Target, 2-amino-4-hydroxy-6-hydroxymethyldihydropteridine pyrophosphokinase from Parachlamydiaceae bacterium: MDTVYVALGGNIGDAASTITDAAEAIQALPQIEAFNISRYYLTTPVSPIPQNHYVNAVCSFKTKQGLLPLFAELQKIEQHLGKGVKRKDAPRVIDLDLLFYGVVNFKGEDMRGSELRVPHNDWKDRLFVLLPLLDLTDEITITTSDGVKKINLKEHVKNFPNPHHETIIVLKENFYRGGDGTKRTS

Starting minibinder: MKARLKLAEGYEIIARGAESLEELKRRLRIAKRVLEEHPGYEPDMTIKDDGVIVDGEIIPFQPDNEN

Structure prediction before any mutation:
């Protein structure tokens, strides 16, 4: 089984509720085990100009599904949740980004010609990815051209210069709906 | 300069990488306003030159670099 990390993001309507719906849909996929989700994070605008706020989370799980079938299922969830918007030209309501799939290093295309890169290109450059990821794990193992590498997320976040000057609001714990949330098995 | 504020109801504000006190204070004021507008939560926070008073406790501003 491979450990997978998926970033969830939205900036339209009740983004926290939409992220929760997406997380529930991911958890309901076949062969998903040990599902967990981070706290939800809101990124405030850098300037006072009115802008949509982003809400972000990361989930983790173990799966026997292959990388490409899993990516296709995530795209289906994105499209299904976007159906709540009646206009054809409306922006997408939710983004699901595959951050890591085990230690796999992959760059290629799906059957539609959509580019897929794992690890995700920007995973180490944004607080709204790093902070929720750190809620789930202290380290990430990846494969580089120089071999397998372990990255200490605590040290990376501690020394992170925050080049985009993000200000993050940590939203209430237990945004996940079930009333009592998802409890840890151990 | 940075600040990490634990607020009531489980909210937190995290600001890092400010290059001046005035930038940090401005970003914290914006974050406070965002919480007041959406989800309509009014944090008990008062922004000062040396930190933020949260629920009567002073939380000092800190440098970004830590040894």

All structures and binding effects here are computed, not measured, and may be mistaken.

## Variant 1

If p.Glu23Asp is introduced into the binder, predicted binding weakens. Glu23, in the first helix, only grazes the target's His165, and the variant has no reliable docked position. Aspartate keeps the charge but is shorter, so reach may matter here.

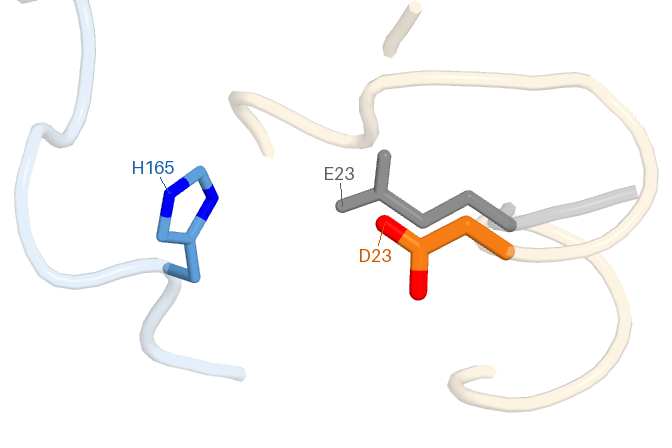
p.Glu23Asp beside target His165, with the old side chain gray, the new one orange and target residues blue. These views use one predicted model apiece and draw its polar contacts as dashes; the text follows the consensus of the predictions, so the two can differ.

## Variant 2

The computed effect of p.Glu9Asp on binding is detrimental. Loop residue Glu9 just brushes target Lys172, and with aspartate the binder cannot be placed confidently. So faint a contact does little to explain the loss.

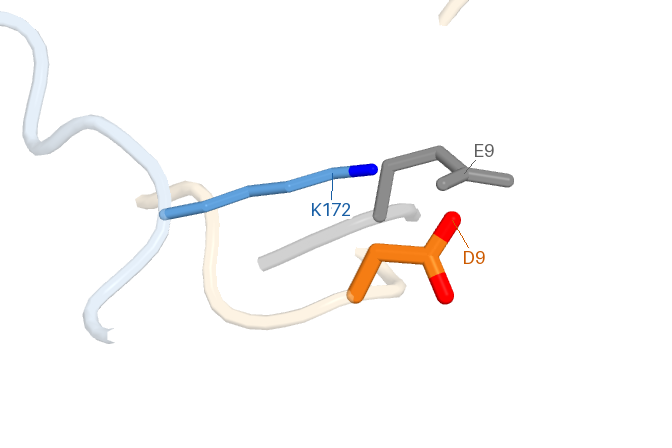
p.Glu9Asp with target Lys172.

## Variant 3

Together, p.Arg16Glu and p.Glu19Lys are expected to lower affinity. In the parent sequence, loop residue Arg16 hydrogen-bonds to the backbone of target Val157 and, through its own backbone, to Asn162, while Glu19 skims His165. The variant's placement is uncertain. Glutamate cannot replace arginine as a hydrogen-bond donor, but either charge reversal could be responsible.

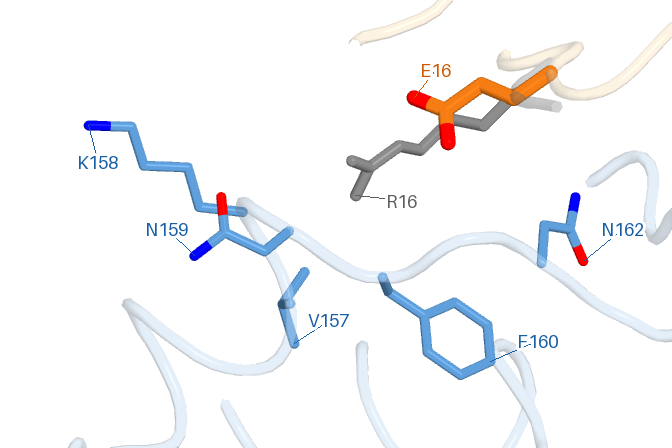
p.Arg16Glu with target Val157, Lys158, Asn159, Phe160 and Asn162.

## Variant 4

Swap in p.Glu23Lys and the modelled binder ends up weaker. The light touch on target His165 gives way to an unresolved binding mode. With both a shorter acid and a long base faring worse, this helix position seems to need glutamate's length and charge together.

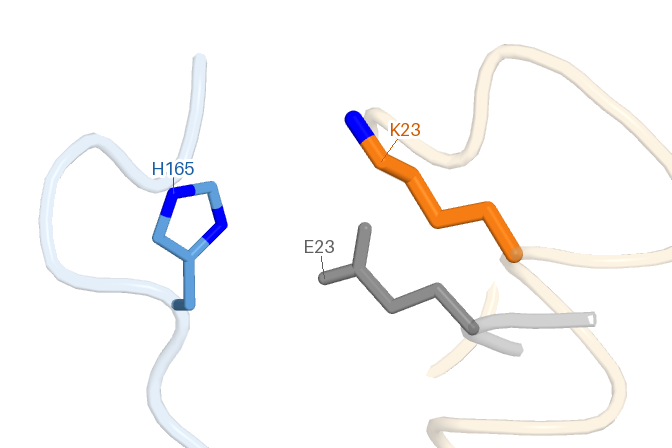
p.Glu23Lys with target His165.

## Variant 5

Entry for p.Ile14Met. Predicted verdict: impaired binder. Ile14, in the second strand, pairs backbone to backbone with target Ile168, and no dependable arrangement emerges with methionine. Isoleucine's β-branched side chain favors strand geometry, which may help hold this pairing.

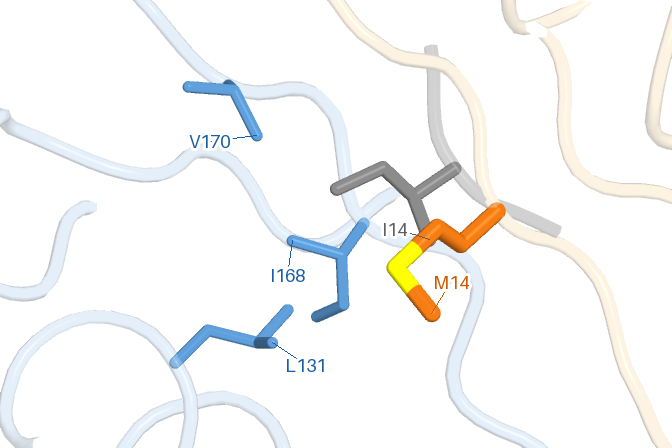
p.Ile14Met with target Leu131, Ile168 and Val170.

## Variant 6

When it comes to p.Leu21His, predicted binding gets better. Neither leucine nor histidine at this first-helix position makes lasting contact with the target, so the contacts leave the gain unexplained. This variant becomes the parent sequence.

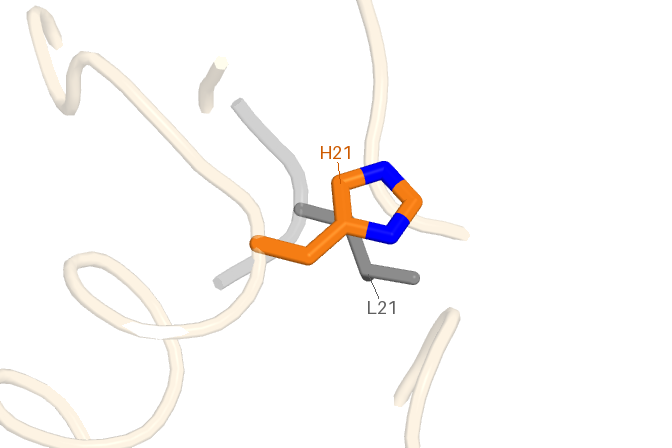
p.Leu21His, with no target residue near enough to draw.

## Variant 7

If p.Pro39Leu and p.Ile58Val are introduced, modelled binding improves. Pro39, in the first helix, rests against target Leu171, a contact leucine gives up. Position 58, in the fifth strand, stays off the interface.

Elsewhere, binder Glu9 gains packing and a backbone hydrogen bond with target Lys172, and binder Tyr11 hydrogen-bonds to Glu173. Removing a helix proline may let these neighbors settle, though neither edit is tested alone. Both carry forward.

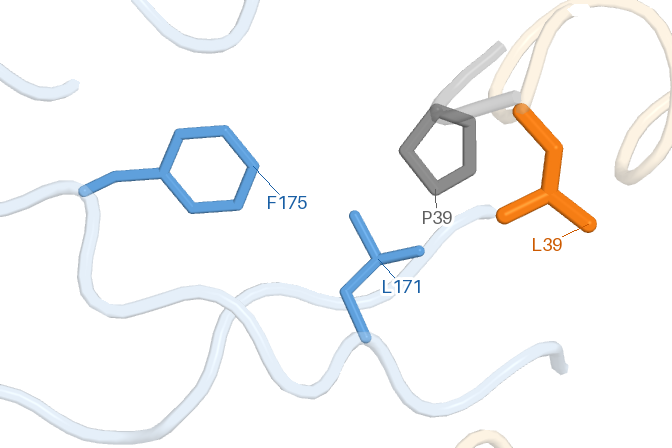
p.Pro39Leu with target Leu171 and Phe175.

## Variant 8

The predicted effect of p.Arg16Pro with p.His38Arg is favorable. Arg16 in the parent sequence hydrogen-bonds to the backbone of target Val157, Lys158 and Phe160, and leans on Phe160. Proline trades these for packing on Leu127 and Asn162, keeping the backbone bond to Asn162 and perhaps stiffening the loop.

In the first helix, His38 touches target Leu42 and Leu171 and hydrogen-bonds to Glu173. Arginine lets go of Leu42, retains Leu171 and forms a salt bridge with Glu173, whose charge it complements.

Binder Tyr11 and Ile14 pick up packing on target Ile169 and Val170, respectively, while Glu9 loses its hold on Lys172 and Ala31 leaves Ile169. Both edits are kept, and their contributions cannot be separated.

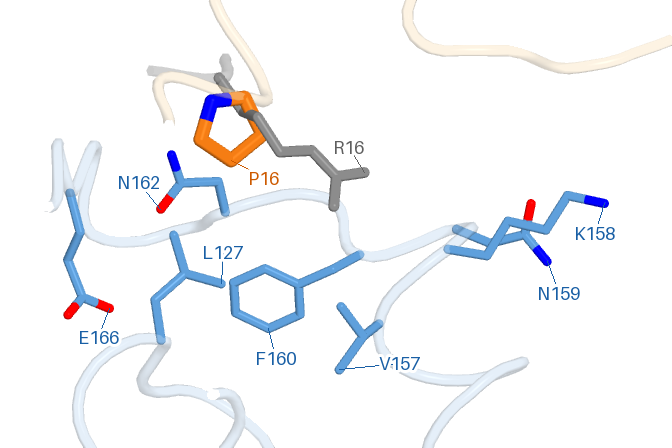
p.Arg16Pro with target Leu127, Val157, Lys158, Asn159, Phe160, Asn162 and Glu166.

## Variant 9

The pair p.Glu9Tyr and p.Arg26Val is expected to lower affinity sharply. Tyrosine, like glutamate, hardly reaches target Lys172. Arg26, in the first helix, hydrogen-bonds to the backbone of target Val46, which the short, nonpolar valine side chain cannot do. Binder Leu35 replaces Tyr11 against target Ile169. Valine's poor fit in helices may contribute, but so may the tyrosine.

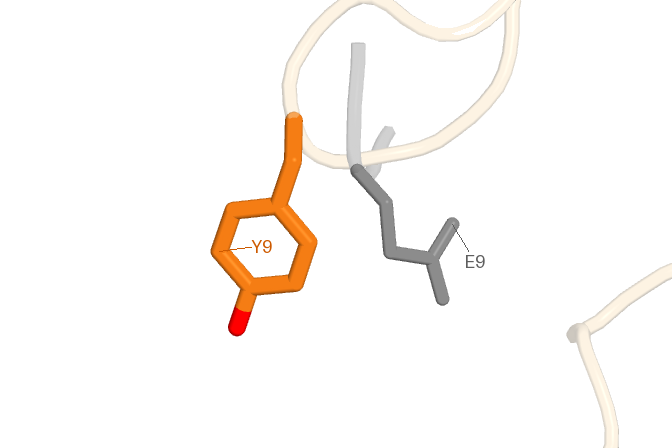
p.Glu9Tyr, with no target residue within drawing range.

## Variant 10

Swap in p.Glu12Arg, p.Ala15His and p.Glu23Lys and the predicted binder ends up far weaker, with no trustworthy docking. In the parent sequence, second-strand Glu12 packs and pairs backbones with target Val170, Ala15 grazes Glu166 and Thr167, and Glu23 now hydrogen-bonds to His165.

Lysine at 23 has already been unfavorable alone. Arginine might also repel target Arg39, which formed a salt bridge with Glu12 in the starting design, and histidine might crowd the strand.

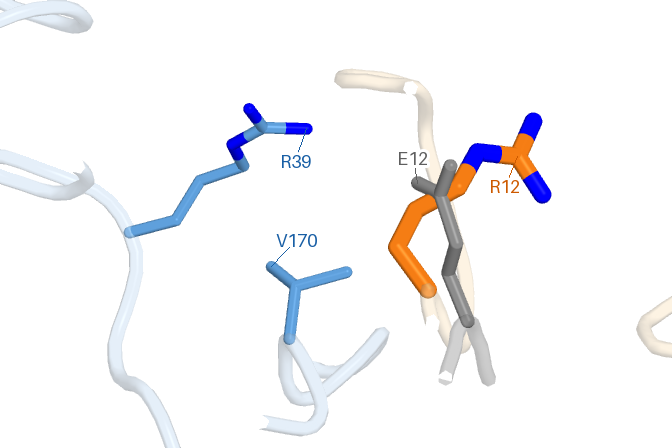
p.Glu12Arg with target Arg39 and Val170.

## Variant 11

Entry for p.Glu12Asn. Computed verdict: impaired binder. Asparagine preserves both the backbone bond and the packing with target Val170, and binder Ala15 gains contact with Thr167. These contacts do not account for the decline. Losing negative charge near target Arg39 is a possible cause, consistent with the arginine variant.

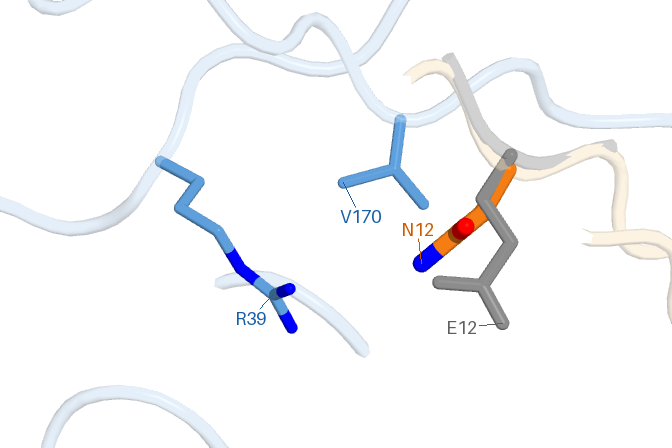
p.Glu12Asn with target Arg39 and Val170.

## Variant 12

With p.Gly10Phe and p.Arg27Ile, predicted binding gets much worse, and the binder's position becomes uncertain. Gly10, in the second strand, scarcely meets target Lys172. Arg27, in the first helix, hydrogen-bonds to target Thr167 and the backbone of Glu166. Isoleucine cannot supply those bonds, and phenylalanine may strain a backbone suited to glycine, so either edit could be costly.

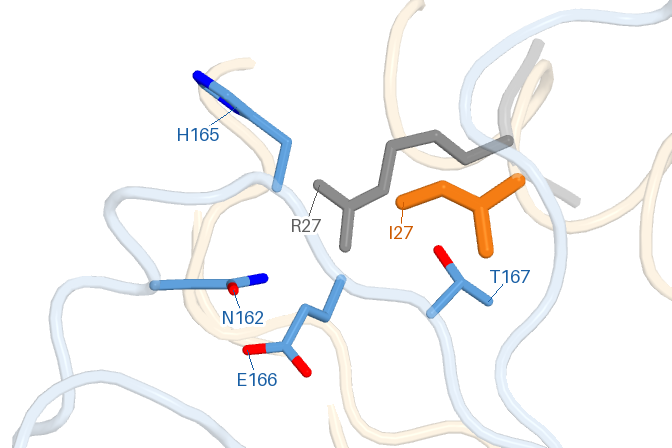
p.Arg27Ile laid onto the parent sequence's pose, with target Asn162, His165, Glu166 and Thr167.

## Variant 13

If p.Arg26Lys is introduced, modelled binding stays about the same. Arginine's hydrogen bond to the backbone of target Val46 fades to a glancing contact. That bond therefore seems dispensable, at least when the replacement is long, positive and comfortable in a helix, as valine is not. The parent sequence retains arginine.

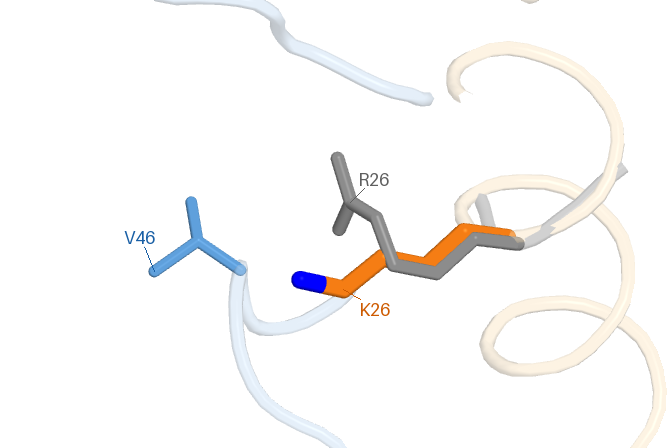
p.Arg26Lys with target Val46.

## Variant 14

The computed effect of p.Glu9Ser, p.Gly51Ser and p.Gln62Lys together is favorable. Serine at 9 only skirts target Lys172, as glutamate does. Position 51, in the fourth strand, and position 62, in a loop, make no sustained target contact before or after. The contacts offer no explanation, and no single edit can be credited. All three enter the parent sequence.

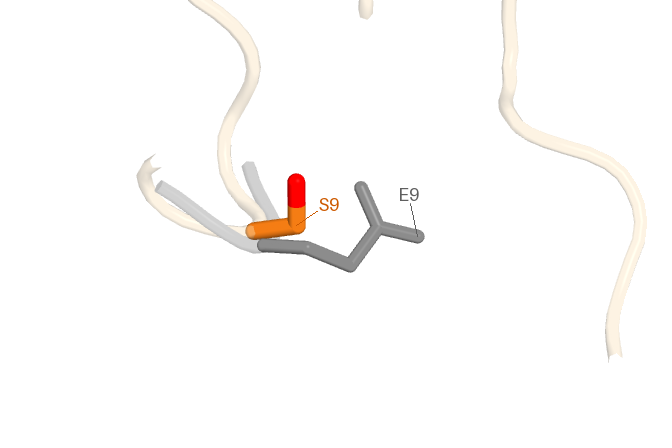
p.Glu9Ser, with no target residue close enough to show.

## Variant 15

In the binder, p.Ile14Leu is expected to lower affinity. Ile14 now packs against target Leu131 and Val170. Leucine maintains the Val170 contact and the backbone pairing with Ile168 but loses Leu131, while binder Leu35 gains contact with Ile169. Alongside the methionine result, this suggests that isoleucine's shape matters beyond its hydrophobicity.

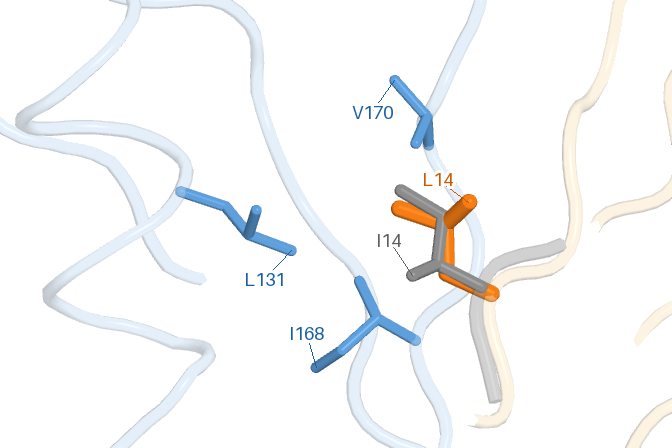
p.Ile14Leu with target Leu131, Ile168 and Val170.

## Variant 16

Swap in p.Pro63Lys and the binder is predicted to bind much like the parent sequence. Neither residue at this loop position engages the target steadily. Binder Asn67 gains a hydrogen bond to target Lys158 without evident benefit, and the edit is not kept.

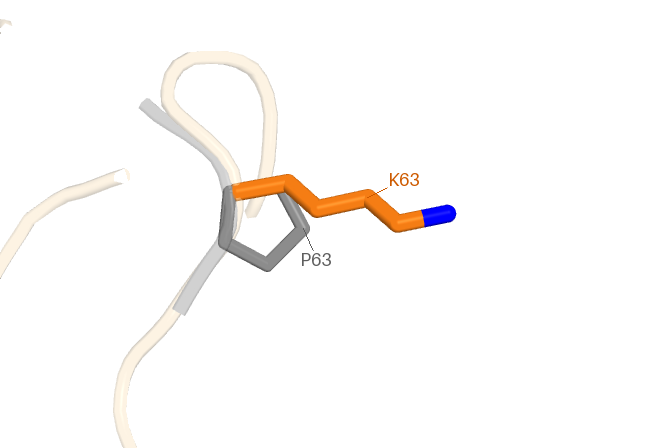
p.Pro63Lys, with no target residue in drawing range.

## The resulting design

The best design is variant 14, carrying p.Glu9Ser, p.Arg16Pro, p.Leu21His, p.His38Arg, p.Pro39Leu, p.Gly51Ser, p.Ile58Val and p.Gln62Lys. It is predicted to bind far better than the starting design, with a confidently modelled interface.

Final sequence: MKARLKLASGYEIIAPGAESHEELKRRLRIAKRVLEERLGYEPDMTIKDDSVIVDGEVIPFKPDNEN

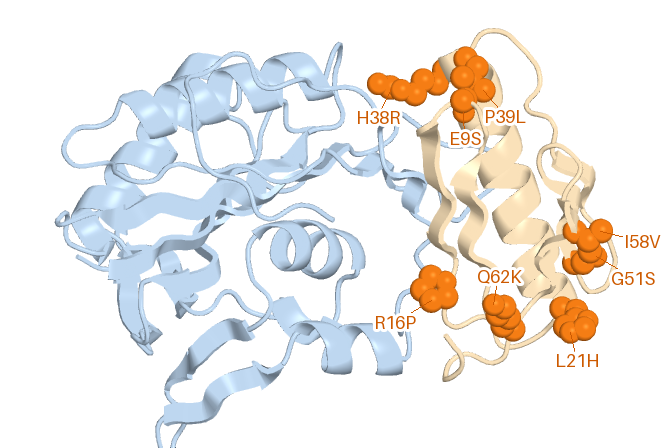
The final complex, with the target pale blue, the binder pale orange and side chains that differ from the start as orange spheres.

## What this target wants

The predictions favor a binder strand that pairs with target Ile168 and Val170, with an acid at binder position 12 and isoleucine at 14 to reach Leu131. On either side, aromatic Tyr11 covers target Ile169 and Leu171 through Glu173, small Ala15 sits against Thr167, and Pro16 meets Leu127 and Asn162.

Along the binder helix, they favor Glu23 for target His165, the hydrogen-bond donor Arg27 for Glu166 and Thr167, and positive Arg38 for Glu173. Nonpolar Ile30 rests on target Pro45, and Val34 on Leu42, Thr44, His53 and Ile169, though neither is varied here. Position 26 accepts either arginine or lysine.

The predictions argue against aspartate at binder position 9, asparagine at 12, methionine or leucine at 14, and aspartate or lysine at 23. Tyr9, Phe10, Arg12, His15, Glu16, Lys19, Val26 and Ile27 are also suspect, but appear only in combinations.